Mutating a minibinder against a Pontibacter nucleotidyltransferase

Target, a nucleotidyltransferase from Pontibacter: MKAIFNDIVIAESERTVKVGGNHYFPSNEVNHQYLEESRTHTTQEGMGEASFYHVKVNGEVKLDAAWTYPNPEKKAEEVRSYIAFTDAVELKD

Starting binder: QMRLPNYTENERKQVGRQLVEQAAEAGEDPYDFAKRKAAQLSDDREEAMEELYFYIEAVEEVVEELGDEELRETAEIFLEAAREEAEERFGQ

Predicted starting complex, target first:
Amino acid sequence: MKAIFNDIVIAESERTVKVGGNHYFPSNEVNHQYLEESRTHTTQEGMGEASFYHVKVNGEVKLDAAWTYPNPEKKAEEVRSYIAFTDAVELKD
Amino acid sequence: QMRLPNYTENERKQVGRQLVEQAAEAGEDPYDFAKRKAAQLSDDREEAMEELYFYIEAVEEVVEELGDEELRETAEIFLEAAREEAEERFGQ
């Protein structure tokens, strides 16, 4: 699966995990040069506290377009520190 | 006015437009949207303050360029709420 923003592949993995309708990429298969830390945090029941990133590629920016669970709830342990994207980021299989 | 490193003028304006558009599309009062957006920021005081001022500066940079009068009004309401929140939380 590929994650694409502004015509650039920002993540590519054959090991994505689907949880709650979102595809989670292993962190080491995401190109972190395109992620800027956001200070936005939300709590999702059953998952834990999400930390967000802004996606920035070649002068194009999308606010809070990626998230991760660095300390997930037990039921979400399999996606610990994995990265998911909003629909602002195109997913291709 | 604070300026975030690693963002060009064009990138900051994109952020400002996105914040205003989100406030307009949220299905709630833009004032309440801005308050809730600020409430979602980090518990770390300095990090939260830095991000909130980033939002304020980004919206300030685009308010005069918004072609839709309704979006300009939304931007002013967002700024009022965000500046009030900054004063309440950070004494600014």

All structures and binding effects here are computed estimates, untested by experiment.

Trial 1 makes Q14->R + Q40->N + S42->I + E51->H in the starting binder, which serves as the current lead. Q14 hydrogen-bonds to the target's G59 and V61 backbone, Q40 and S42 pair backbones with target H41 and R39, and E51 hydrogen-bonds to target H54. With these mutations, predicted affinity falls sharply. No reliable complex emerges, so the cause is unclear.

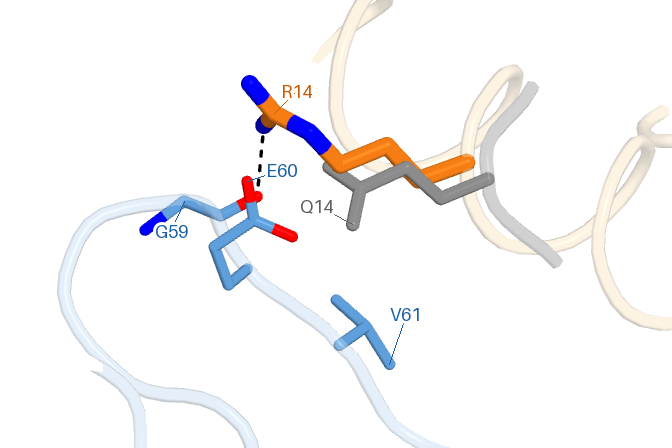
Q14->R beside target G59, E60 and V61, with the old side chain gray, the new one orange and target residues blue. In every panel, a dashed line is a polar contact in that particular model; the discussion ignores those that don't recur across predictions.

Trial 2 tries Q14->Y + V15->A + Q18->M + Q40->D. In the first helix, V15 rests on target L63, while Q18, like Q14, hydrogen-bonds to target backbone. The set is predicted to leave a far poorer binder, with uncertain placement. Glutamine's amide can both donate and accept hydrogen bonds, which methionine probably cannot replace.

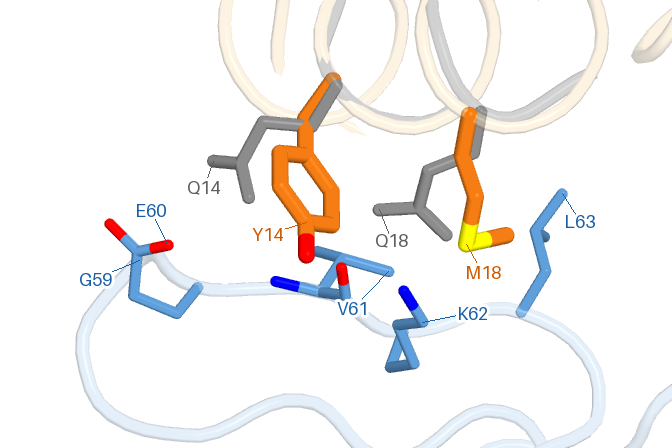
Q14->Y + Q18->M on the earlier pose, with target G59 through L63.

Trial 3 tests E11->Q + E51->T. E11 forms a salt bridge with target K56, and E51 lies against target R39. The pair shifts modeled binding very unfavorably, leaving no dependable pose. Removing negative charge beside these basic residues is a plausible cause.

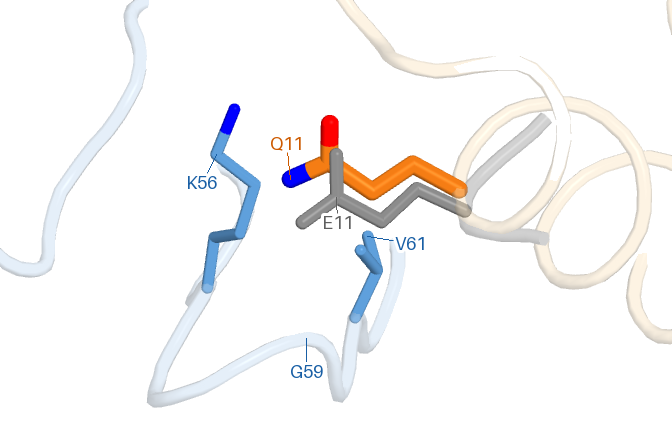
E11->Q on the earlier pose, with target K56, G59 and V61.

Trial 4 changes the same glutamates with E11->S + E51->K, which badly hurts predicted binding. The model cannot settle on a complex. Serine cannot form the salt bridge, and lysine may repel target R39.

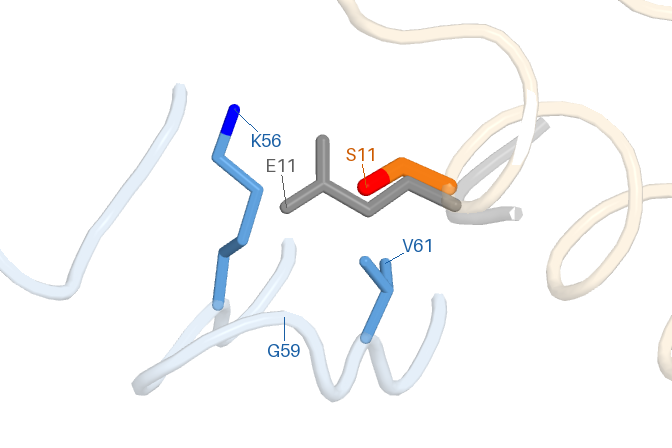
E11->S on the earlier pose, with target K56, G59 and V61.

Trial 5 introduces Y7->M + Q22->E + L41->F + Y55->R. Y7 lies against target K56 and V61, Q22 grazes target L63, L41 touches target R39, and Y55 hydrogen-bonds to target T40. Predicted affinity drops steeply, and without a trustworthy pose no single mutation can be blamed.

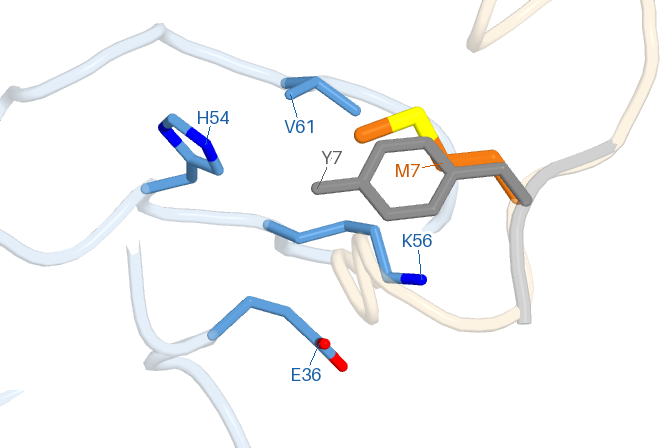
Y7->M on the earlier pose, with target E36, H54, K56 and V61.

Trial 6 makes L19->P + Q40->D + L41->Q + E51->Q. L19 leans on target L63, while the others meet the target's R39 to T42 stretch. The predicted result is a much poorer binder. P19 still touches L63, but D40 loses the backbone pairing with target H41, Q41 only brushes target R39, and Q51 loses the bond to target H54. New contacts elsewhere apparently cannot compensate, and proline may also distort the helix.

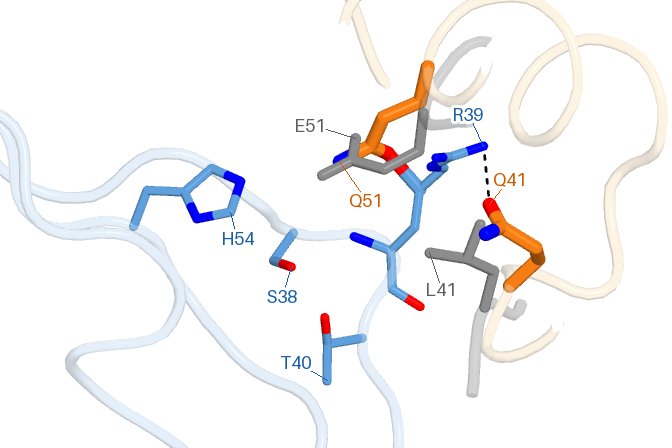
E51->Q + L41->Q near target S38, R39, T40 and H54.

Trial 7 tests K37->R in the second helix, where lysine forms a salt bridge with target D64. Modeled binding shifts favorably, and this variant becomes the current lead. R37 keeps the bridge and adds a hydrogen bond to target T40, probably through its longer reach and extra donors. Binder E51 gains hydrogen bonds to target S38 and the R39 backbone, while binder Y55 releases T40.

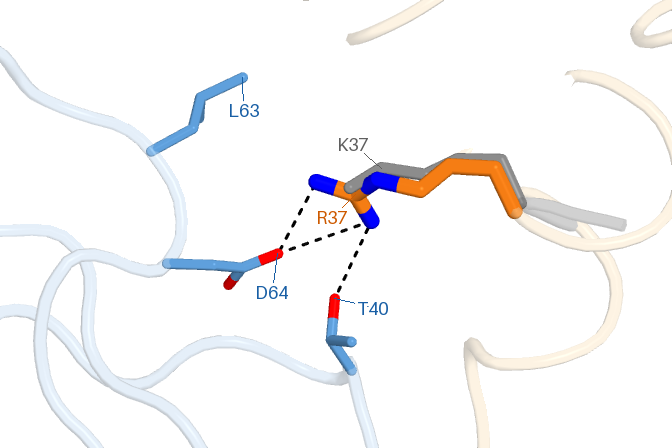
K37->R near target T40, L63 and D64.

Trial 8 combines E11->V + Q22->I + D43->E + E47->Y. E11 and E47 form salt bridges with target K56 and R39, while Q22 and D43 have no stable contact. The combination greatly hurts predicted binding and yields no credible pose. Neither valine nor tyrosine can sustain a salt bridge, which may explain it.

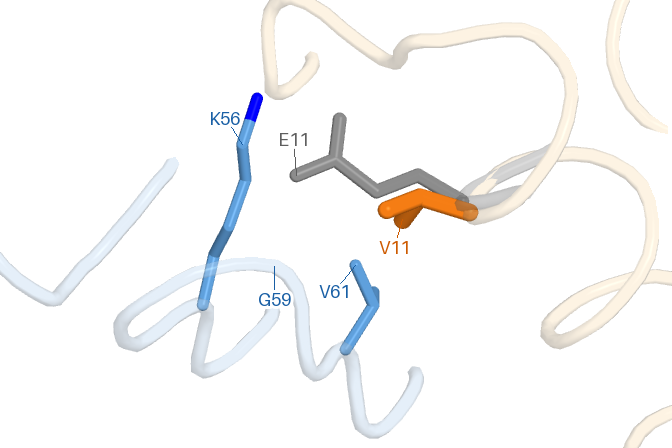
E11->V on the earlier pose, with target K56, G59 and V61.

Trial 9 makes D29->S in a loop with no lasting target contact. Predicted affinity falls. S29 also stays clear, yet binder R37 loses its bond to target T40 and binder E51 lets go of target S38. The effect seems indirect, perhaps because aspartate helps position the following helix.

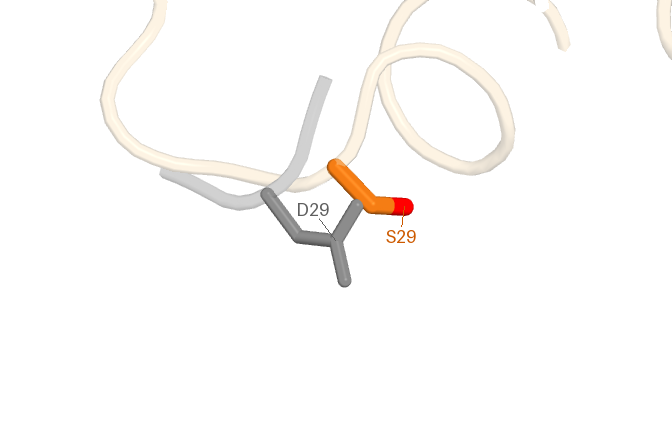
D29->S, with no target residue close enough to draw.

Trial 10 tries F54->L + E57->D, both in the third helix and without firm target contacts. Binding is predicted to be essentially unchanged, and the current lead stays. Neither replacement engages the target, and binder Y7 slips off target K56 at little apparent cost.

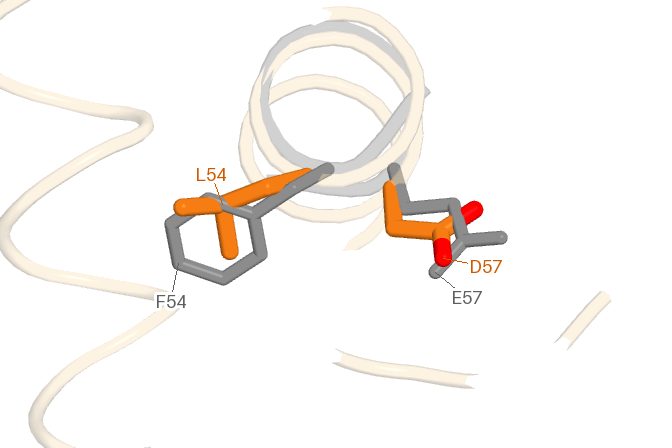
F54->L + E57->D, with no target residue close enough to draw.

Trial 11 applies Q22->R + F54->L + E57->D + A58->G, at positions that all lack stable target contacts. Modeled binding moves favorably, and all four mutations enter the current lead. R22 lies against target L63 and hydrogen-bonds to its backbone, despite the like charge of target K62 nearby. Binder N6 gains a bond to target E36, while binder R37 and E51 lose theirs to target T40 and S38. Since F54->L + E57->D was neutral, R22 is the likeliest contributor, though G58 may share the credit.

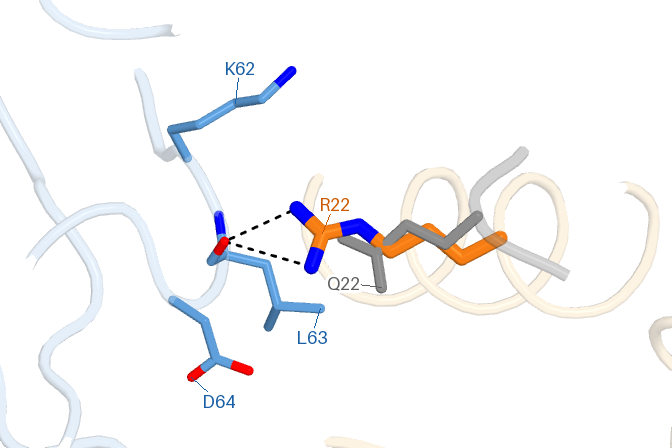
Q22->R beside target K62, L63 and D64.

Trial 12 tests Q1->S at the binder's N-terminus, which does not engage the target. It neither helps nor hurts predicted binding and is not kept. Serine likewise makes no lasting contact.

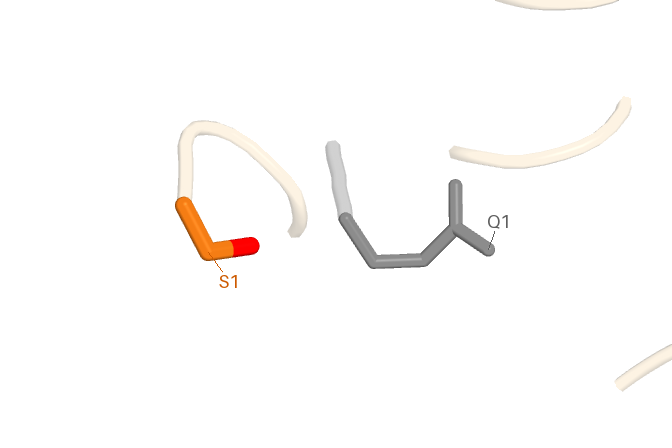
Q1->S, with the old binder laid onto the new pose and no target residue nearby.

Trial 13 makes N6->R + Q14->Y + R37->F + L54->Q. N6 bonds to target E36 and K56, Q14 to target backbone, and R37 to target D64, while L54 skims target H54. Predicted affinity plunges, and the binder's placement becomes uncertain. Disrupting several polar anchors together is a likely reason.

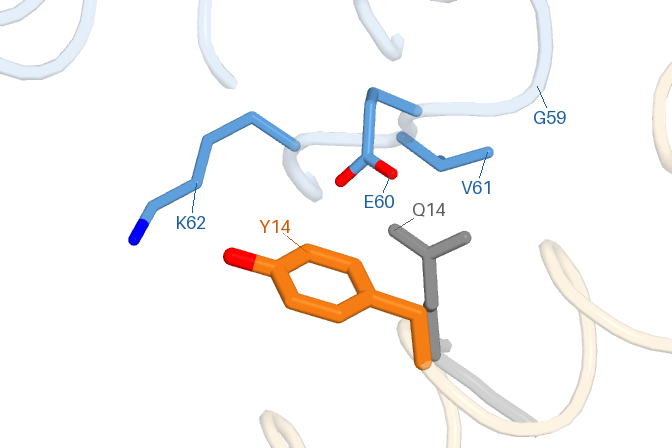
Q14->Y on the earlier pose, with target G59, E60, V61 and K62.

Trial 14 tries R22->M + Q40->N. R22 bonds to the target's L63 backbone, and Q40 pairs with target H41 while resting on target T42. The predicted outcome is a poorer binder. M22 keeps the packing on L63 but not the hydrogen bond, and the shorter N40 keeps the backbone pairing but leaves T42. Either loss could be responsible.

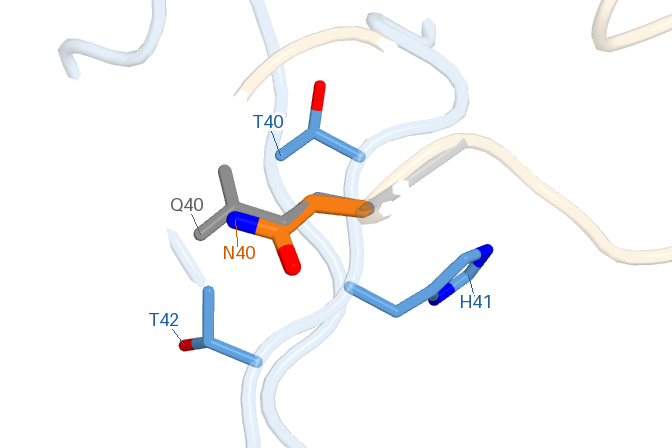
Q40->N beside target T40, H41 and T42.

Trial 15 tests E50->I + E51->A. E50 forms a salt bridge with target R39, and E51 touches target S38, R39 and H54. Modeled binding shifts strongly for the worse, with no convincing complex. Nonpolar side chains probably leave the arginine short of partners.

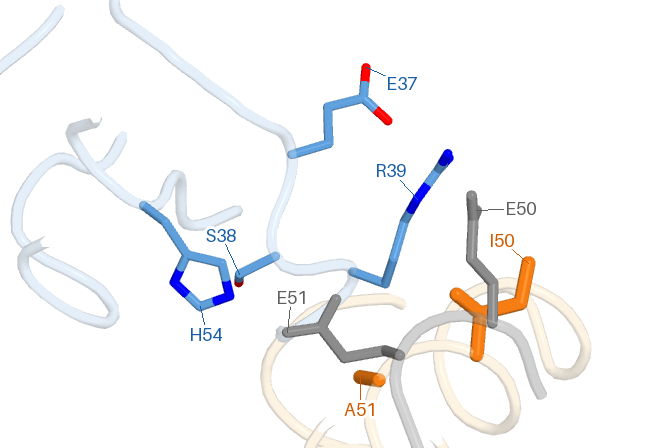
E50->I + E51->A on the earlier pose, with target E37, S38, R39 and H54.

Trial 16 introduces Y7->R + R22->D + E51->M + L54->R. Y7 rests on target E36 and K56, R22 on target L63, and E51 and L54 meet target H54. The set severely hurts predicted binding and gives no reliable pose. Every variant replacing E51 has fared badly, which suggests it matters, although it never changes alone.

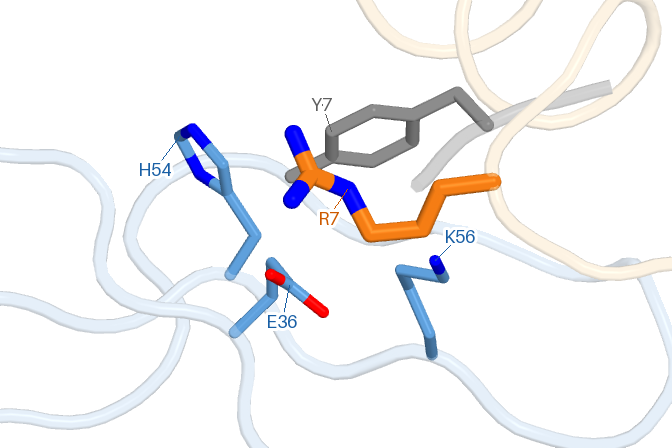
Y7->R on the earlier pose, with target E36, H54 and K56.

Trial 17 makes N6->E + Q18->D + R22->L + E47->Q. N6 bonds to target E36, Q18 and R22 to target backbone around L63, and E47 to target R39. Predicted affinity falls a long way, leaving the pose unresolved. E6 may repel target E36, and the other replacements probably forfeit hydrogen bonds and a salt bridge.

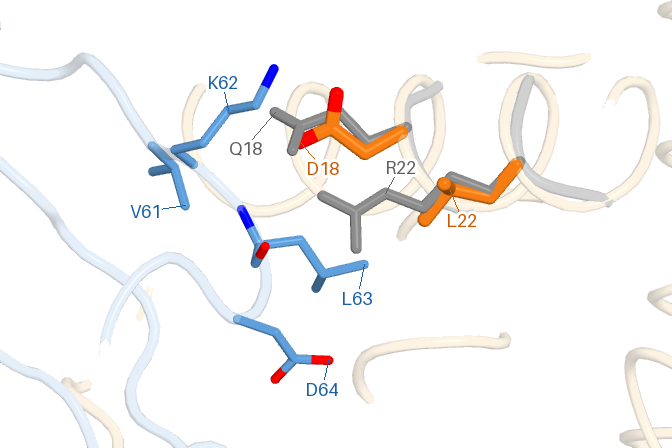
Q18->D + R22->L on the earlier pose, with target V61, K62, L63 and D64.

Trial 18 tries Q1->S + L4->S in the N-terminal loop, where neither residue holds the target. The pair is predicted to make a better binder and joins the current lead. Because Q1->S alone was neutral, L4->S probably matters more. The contacts do not explain the gain: neither serine engages the target, and an intermittent bond from binder Y55 to target T40 disappears.

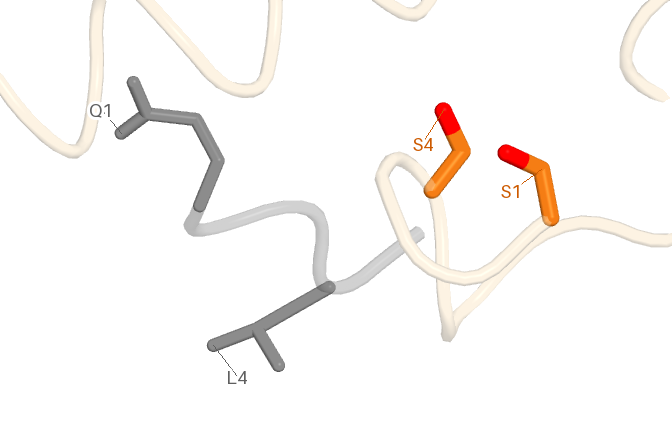
Q1->S + L4->S, with the old binder laid onto the new pose and no target residue nearby.

Trial 19 tests E47->D, shortening a side chain that forms a salt bridge with target R39. Modeled binding stays about where it was, so the current lead stands. D47 preserves both bridge and packing, suggesting that charge matters more than length here. Binder R37 also settles against target L63.

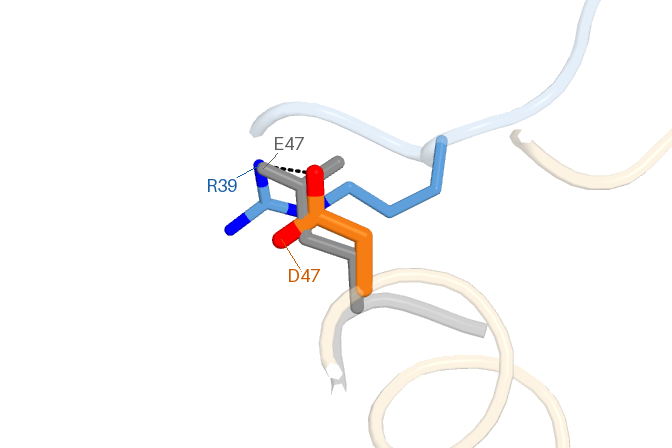
E47->D beside target R39.

The best design carries Q1->S + L4->S + Q22->R + K37->R + F54->L + E57->D + A58->G. It is predicted to bind far better than the start, with a confidently modeled interface.

Final binder: SMRSPNYTENERKQVGRQLVERAAEAGEDPYDFAKRRAAQLSDDREEAMEELYLYIDGVEEVVEELGDEELRETAEIFLEAAREEAEERFGQ

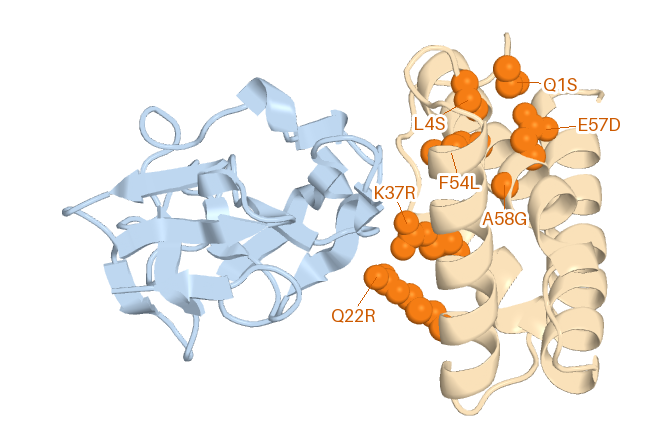
The final complex, with the target pale blue, the binder pale orange and side chains that differ from the start as orange spheres.

Against this target, the predictions favor a binder that grips two neighboring stretches. Along target G59 to L63, they favor hydrogen bonds to the backbone from binder Q14, Q18 and R22, with nonpolar V15 and L19 covering L63. Around target R39, they favor acids at binder positions 47, 50 and 51, with either glutamate or aspartate at 47, and backbone pairing from binder Q40 and S42. At the flanks, binder E11 complements target K56, binder N6 and Y7 meet target E36 and K56, and arginine outperforms lysine at position 37, opposite target D64.

The predictions argue against removing those charges, replacing the backbone-binding glutamines or putting proline in the first helix, though this evidence comes from combined mutations. Away from the interface, they favor keeping binder D29 and placing serine at position 4.